Researcher: The target is a DUF4440 domain-containing protein from Paraburkholderia: MANANTDFQQFFKDREAAGQSFVNGNAGPVTRLIATRVPVTFFGPTGTVEQQAGAIAEVFRKQAAPFRRGDSELETLQVHVDSTSAYWVGIQKARVTIGNLATPMDMNLRVTELFRLEDGAWKLVHRHADPLGPRT

The starting nanobody, numbered sequentially like the target: DVQLVESGGGLVQPGGSLRLSCAASGDIFKINVRGWYRQAPGKQRELVATIFYNGQLKYADSVKGRFTISRDNAKNTVYLQMNSLRPEDTAVYYCNAEDLWSKDGLKDYWGQGTLVTVSS

Predicted complex (target, then binder):
Amino acid sequence: MANANTDFQQFFKDREAAGQSFVNGNAGPVTRLIATRVPVTFFGPTGTVEQQAGAIAEVFRKQAAPFRRGDSELETLQVHVDSTSAYWVGIQKARVTIGNLATPMDMNLRVTELFRLEDGAWKLVHRHADPLGPRT
Amino acid sequence: DVQLVESGGGLVQPGGSLRLSCAASGDIFKINVRGWYRQAPGKQRELVATIFYNGQLKYADSVKGRFTISRDNAKNTVYLQMNSLRPEDTAVYYCNAEDLWSKDGLKDYWGQGTLVTVSS
């Protein structure tokens, strides 16, 4: 029987890799992590709400498309794993080239993500992101 | 929707200075990149300067040390201070705004442009 914490640690490496693919224009890996059998919610960085797995996947695809090159990593501030649910709170750090911009920019987000175990696989059920502001 | 209005263009002698303004109105809370581009006759539009939501600045090599981008968030206005102007700076200057996190992907907004002529 798989250890839920160990399985989550591998899943979270895959989640981080999906973020790397995303900032290089490929939303496929992250969209495959979205839960399909439970309610899902996505709070976007500009204050939007999406509640349908298909709609969230389409938003990810459209948001990823303008990225031409990027490096992404996750800085964990909190993580907690139960047998069937988990949450992660942290900073999604990225240095990206997007759209017609010739030079890279830092694009850092404050992120909360909730996960559930669905048929033996960890899935993303909630994401809340907003821009990391300047330090005072 | 977002509207951008440039002002401050005109005729100036070489070595002179000019300050462009770009006022933003409408659904401005979604805007996280502001910039200036320019287009000389027969040339493609090129980046001049960019200011990002987190304060990062970028400049074209040809304007570094001479041009400064800044913003006044209370007025929703971005400025381009242009010093030590040269004839090759002659162009229509466009302000730009971008919504990086639009549900429909990256969206650009453009002003109508303001002409800067640097001539003896």

All structures and outcomes here are computed predictions, untested by experiment.

The first trial mutates binder leucine 106 to valine. This CDR3 leucine rests against target Pro66 and Ile98. Would that make the binder better?

Modeller: Probably not; it looks far worse, with no reliable pose predicted. Valine is shorter and may not reach those hydrophobic residues.

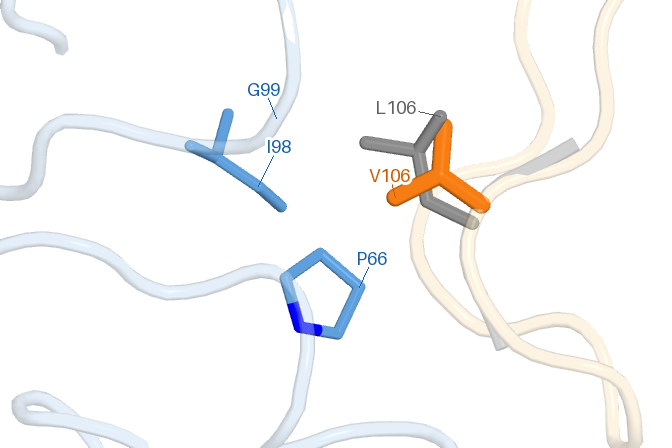
Leucine 106 to valine near target Pro66 and Ile98, with the old side chain gray, the new orange and target residues blue. Dashes in these pictures mark polar contacts in a single prediction; the description keeps to bonds found in a majority of the models.

Researcher: Binder Tyr53, in CDR2, hydrogen-bonds to the target's Asn108 backbone and touches its Pro131. How does tyrosine 53 to isoleucine affect the bound state?

Modeller: It is predicted to be greatly destabilised, with no dependable placement. Isoleucine lacks both ring and hydroxyl, and either might matter.

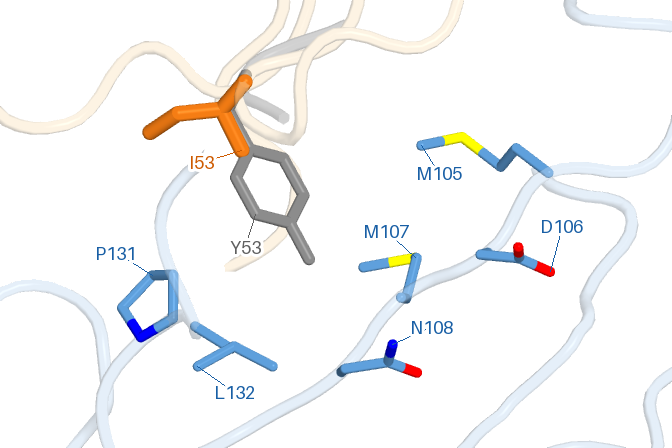
Tyrosine 53 to isoleucine near target Asn108 and Pro131.

Researcher: What is your verdict on tyrosine 53 to leucine with phenylalanine 52 to isoleucine? Binder Phe52 lies against target Met105.

Modeller: Very unfavourable; predicted binding falls sharply and the pose is uncertain. Two neighbouring rings disappear together, so neither mutation can be singled out.

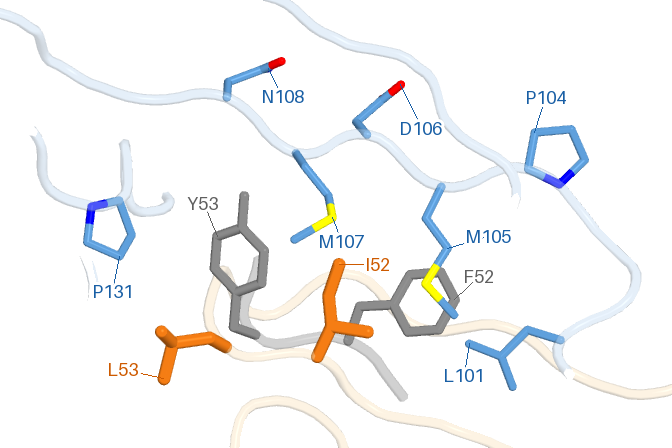
Tyrosine 53 to leucine and phenylalanine 52 to isoleucine near target Met105, Asn108 and Pro131.

Researcher: Is tyrosine 53 to phenylalanine, keeping the ring that meets target Pro131, predicted to strengthen or weaken binding?

Modeller: To weaken it greatly, again without a trustworthy pose. Only the hydroxyl is missing, suggesting that its bond to the target's Asn108 backbone matters in this design.

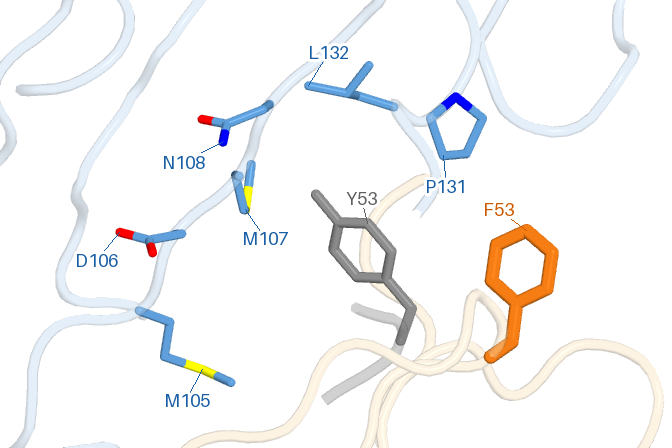
Tyrosine 53 to phenylalanine near target Asn108 and Pro131.

Researcher: Next come valine 33 to isoleucine, in CDR1, and glutamate 98 to lysine, in CDR3. The valine has no stable target contact; the glutamate grazes target Leu101. Does this beat the starting design?

Modeller: Yes, it is predicted to bind better and becomes the current lead. Binder Ile33 brushes target Leu101 and Met105, and binder Lys98 leans on that leucine. Binder Lys58 gains a hydrogen bond to target Thr103 and is no longer near the like-charged target Arg95. Better hydrophobic coverage may help, though credit cannot be divided between the mutations.

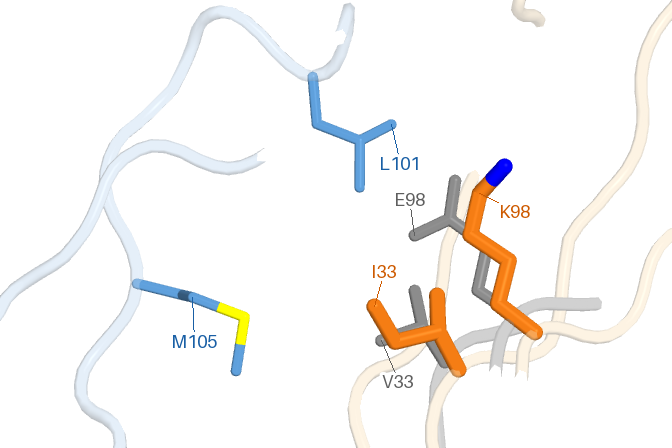
Valine 33 to isoleucine and glutamate 98 to lysine near target Leu101 and Met105.

Researcher: Is phenylalanine 52 to tyrosine, at the contact with target Met105, expected to enhance or reduce affinity?

Modeller: It is expected to reduce it. The tyrosine keeps that contact and hydrogen-bonds to the target's Thr103 backbone, while binder Gln56 trades packing against target Asp106 for a backbone bond to target Pro104. Perhaps partly burying a hydroxyl costs more than it returns.

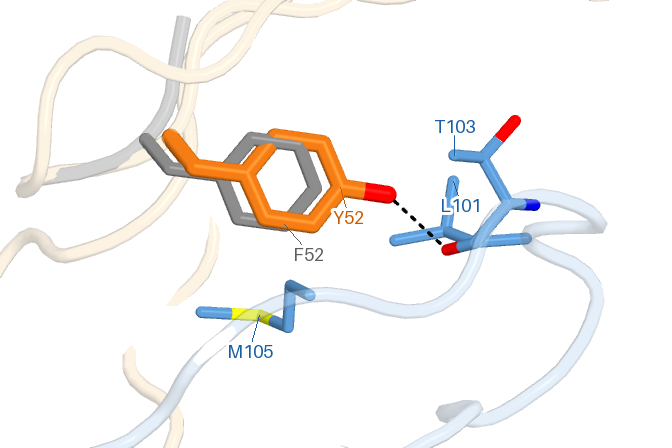
Phenylalanine 52 to tyrosine near target Leu101, Thr103 and Met105.

Researcher: Binder Asn54, in CDR2, hydrogen-bonds to the target's Asp106 backbone. Would asparagine 54 to tyrosine improve the current lead?

Modeller: Probably not; it looks far worse, with no convincing pose. This version of the loop may struggle to accommodate the ring or spare the asparagine's bond.

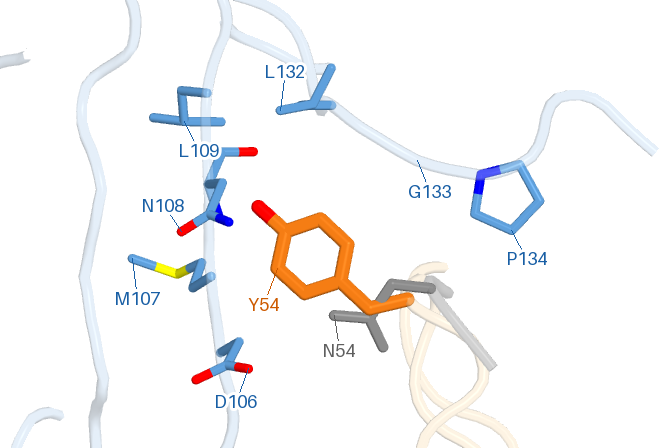
Asparagine 54 to tyrosine, laid onto the earlier design's pose, near target Asp106, Asn108 and Leu132.

Researcher: How does the bound state respond to phenylalanine 52 to tyrosine plus aspartate 104 to glutamate? The phenylalanine touches target Met105, and the CDR3 aspartate forms a salt bridge with target Lys62.

Modeller: It is predicted to be destabilised, although both contacts survive. The tyrosine was unfavourable alone, so it may suffice to explain this.

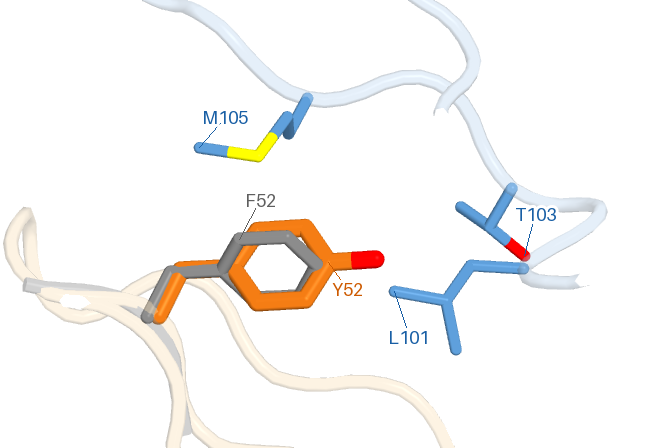
Phenylalanine 52 to tyrosine near target Leu101, Thr103 and Met105.

Researcher: What about asparagine 54 to arginine, replacing the side chain bonded to the target's Asp106 backbone?

Modeller: Unfavourable; predicted binding goes down. The arginine bonds to the target's Leu132 backbone instead, and binder Gln56 stops packing against target Asp106. Hydrogen bonds gained elsewhere apparently fail to compensate.

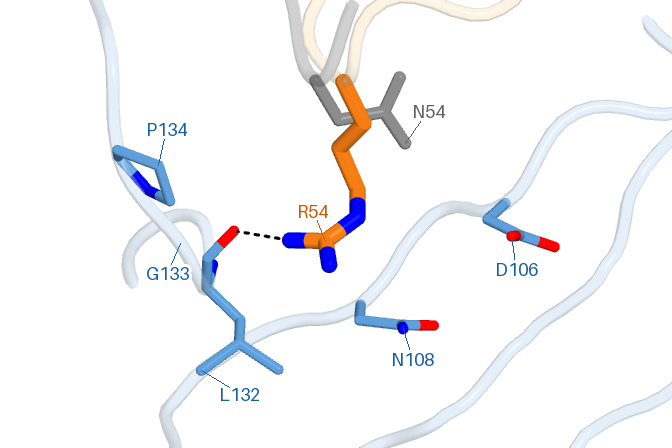
Asparagine 54 to arginine near target Asp106, Asn108 and Leu132.

Researcher: Does aspartate 104 to glutamate alone, at the salt bridge with target Lys62, strengthen or weaken binding?

Modeller: Neither; predicted binding stays about the same, and the current lead stands. The bridge persists, so either acid seems to serve the flexible lysine.

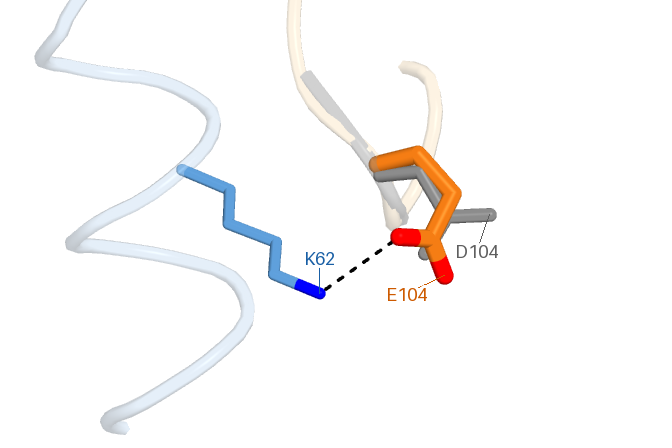
Aspartate 104 to glutamate beside target Lys62.

Researcher: Binder Ile33 lightly touches target Leu101 and Met105, and binder Gly105, in CDR3, skims target Lys62 and Gln63. Do isoleucine 33 to phenylalanine and glycine 105 to leucine together give a better binder?

Modeller: No, a much poorer one is predicted, without a settled pose. Both add bulk, and either could crowd the interface.

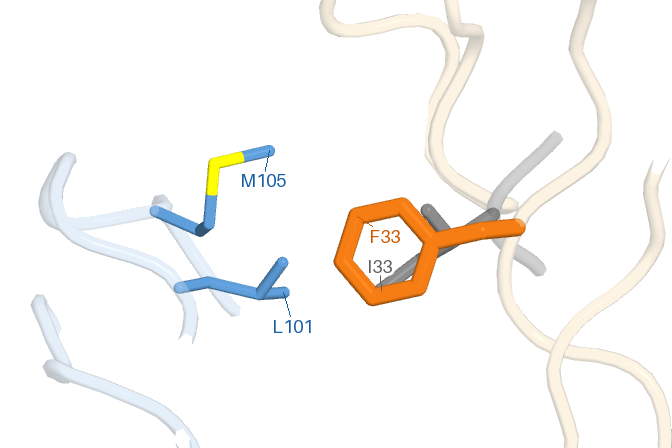
Isoleucine 33 to phenylalanine near target Leu101 and Met105.

Researcher: Binder Lys58, in CDR2, touches and hydrogen-bonds to target Thr103. What should lysine 58 to alanine do to affinity?

Modeller: It is expected to enhance it, and this becomes the current lead. Alanine keeps the packing without the bond. Binder Ile33 sits more firmly on target Leu101, and binder Gln56 and Ser102 gain hydrogen bonds to target Pro104 and Gln63. Removing a long, charged side chain may let the loops settle.

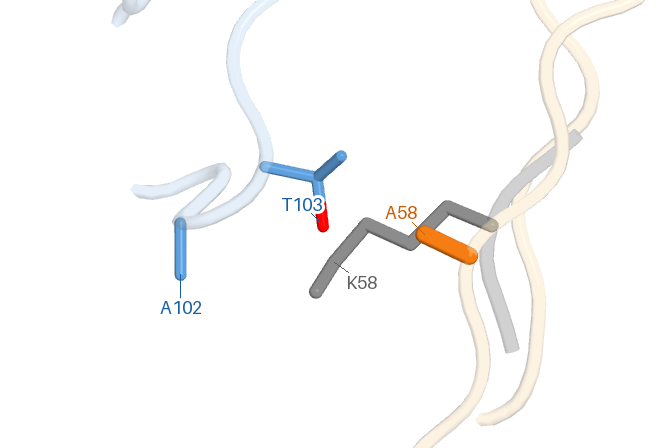
Lysine 58 to alanine near target Ala102 and Thr103.

Researcher: Binder Trp101, in CDR3, contacts target Pro45, Thr46, Met107, Leu109 and Pro131, and its backbone bonds to target Gln63. Would tryptophan 101 to arginine help?

Modeller: Probably not; it looks far worse, and no credible pose emerges. A flexible, charged chain is likely a poor substitute for a broad ring in this largely hydrophobic pocket.

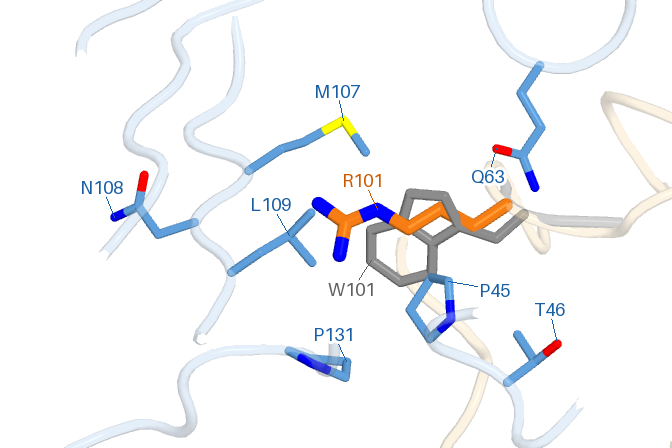
Tryptophan 101 to arginine among target Pro45, Thr46, Met107, Leu109 and Pro131.

Researcher: Binder Gln56, in CDR2, touches target Met105 and bonds to the backbone of target Pro104 and Asp106. How does glutamine 56 to arginine affect the complex?

Modeller: It is predicted to be destabilised. Of those contacts only the Pro104 bond remains, and binder Asn54 also loses its bond to target Asp106. The arginine lies near target Arg95, so repulsion probably contributes.

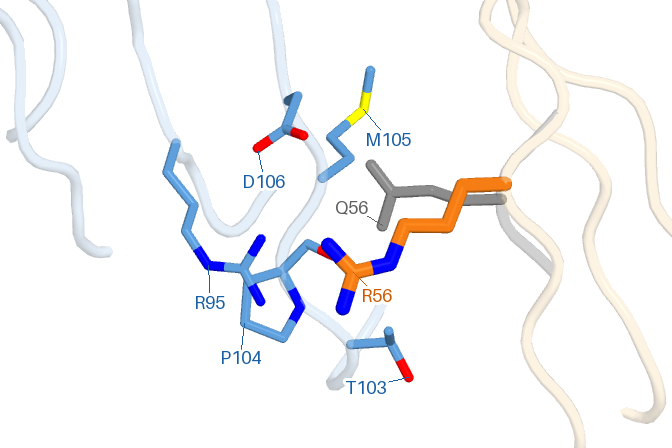
Glutamine 56 to arginine near target Arg95, Pro104 and Asp106.

Researcher: What is your verdict on glycine 105 to alanine, where the binder just skims target Lys62 and Gln63?

Modeller: Unfavourable; predicted binding drops. The methyl presses on target Lys62 and some packing appears elsewhere, but binder Ser102 and Gln56 lose their bonds to target Gln63 and Pro104. The loop may need glycine's small size or flexibility.

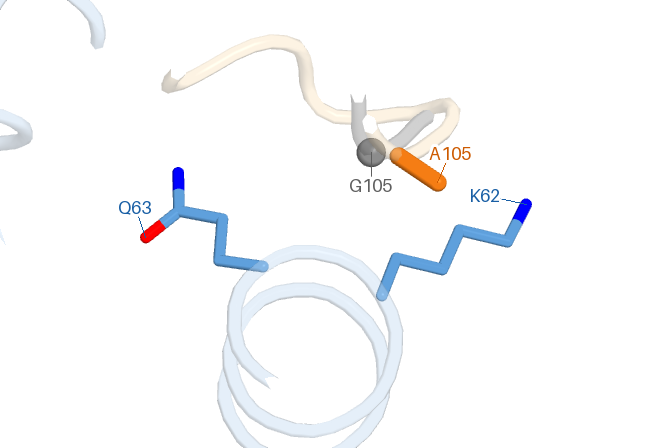
Glycine 105 to alanine near target Lys62 and Gln63.

Researcher: The backbone of binder Ser102, in CDR3, bonds to target Gln63. Does serine 102 to asparagine strengthen or weaken binding?

Modeller: Neither; predicted binding is about level, so it is not kept. The asparagine only grazes target Gln63, suggesting that the lost bond contributes little.

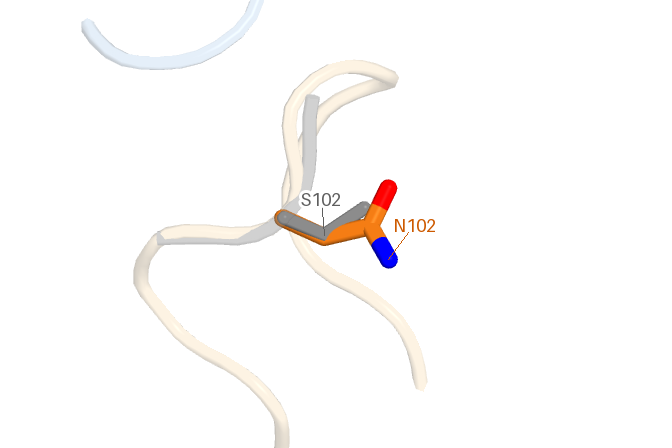
Serine 102 to asparagine, with no target residue close enough to draw.

Researcher: Binder Ile28, in CDR1, has no lasting target contact. Does isoleucine 28 to proline beat the current lead?

Modeller: No, they are predicted to be on par, and isoleucine stays. Proline makes no lasting contact either, which likely explains the tolerance.

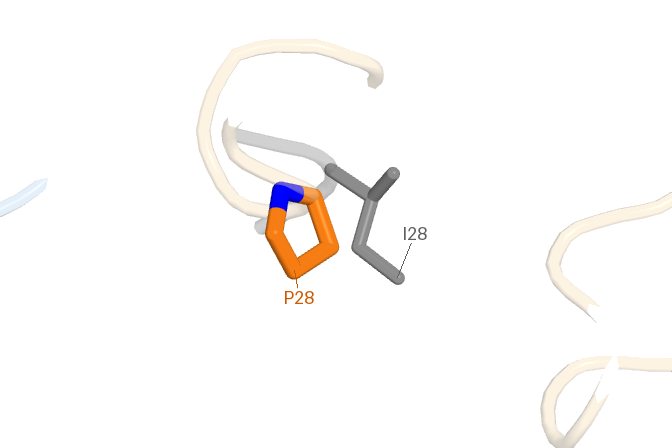
Isoleucine 28 to proline, with no target residue close enough to draw.

Researcher: With binder Ala58 now in place, is asparagine 54 to tyrosine expected to enhance or reduce affinity? The asparagine still bonds to the target's Asp106 backbone.

Modeller: It is expected to enhance it, giving a new current lead. The tyrosine lies against target Asp106 and Asn108 and bonds to the target's Leu132 backbone. Binder Lys30, Phe52 and Trp101 gain contacts with target Thr46, Thr103 and Phe22 respectively, although binder Tyr53 and Gln56 lose their bonds to target Asn108 and Asp106, and the tryptophan leaves target Pro131. Only position 58 differs from the earlier tyrosine trial, so alanine there may let CDR2 adjust to the ring.

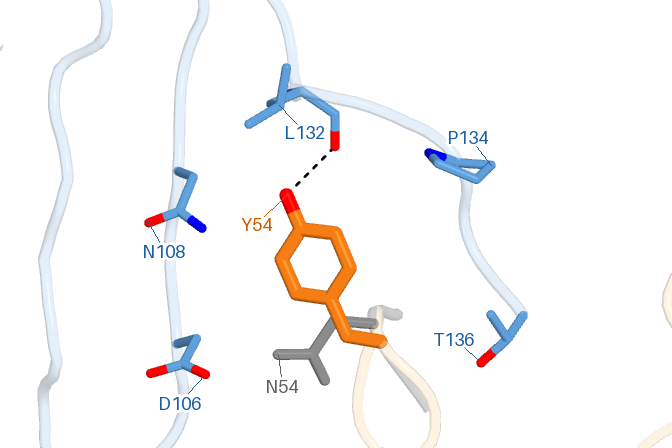
Asparagine 54 to tyrosine near target Asp106, Asn108 and Leu132.

Researcher: Which design is best overall, and what does this target want?

Modeller: That last one, carrying Ile33, Tyr54, Ala58 and Lys98. It has a confidently modelled interface and is predicted to bind far better than the start: DVQLVESGGGLVQPGGSLRLSCAASGDIFKINIRGWYRQAPGKQRELVATIFYYGQLAYADSVKGRFTISRDNAKNTVYLQMNSLRPEDTAVYYCNAKDLWSKDGLKDYWGQGTLVTVSS

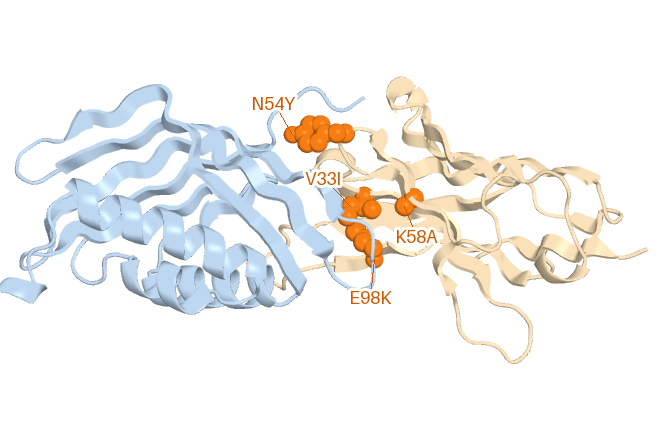
The final complex, with the target pale blue, the binder pale orange and side chains differing from the start as orange spheres.

Modeller: In the binder's CDR3, the predictions favour Trp101 in the hydrophobic pocket around target Met107 and Leu109, Leu106 against target Pro66 and Ile98, glycine at 105, and either acid at 104 facing target Lys62. Binder Lys103 pairs with target Glu50, though it is never varied.

In CDR2, they favour Phe52 on target Met105, tyrosine at 53, glutamine at 56 bonding to the target backbone, and alanine at 58, with tyrosine at 54 once that alanine is present. Binder Ile33 and Lys98 together cover target Leu101.

They disfavour shortening binder Leu106, removing the hydroxyl at 53 or adding one at 52, enlarging Gly105, and placing arginine at binder positions 54, 56 or 101.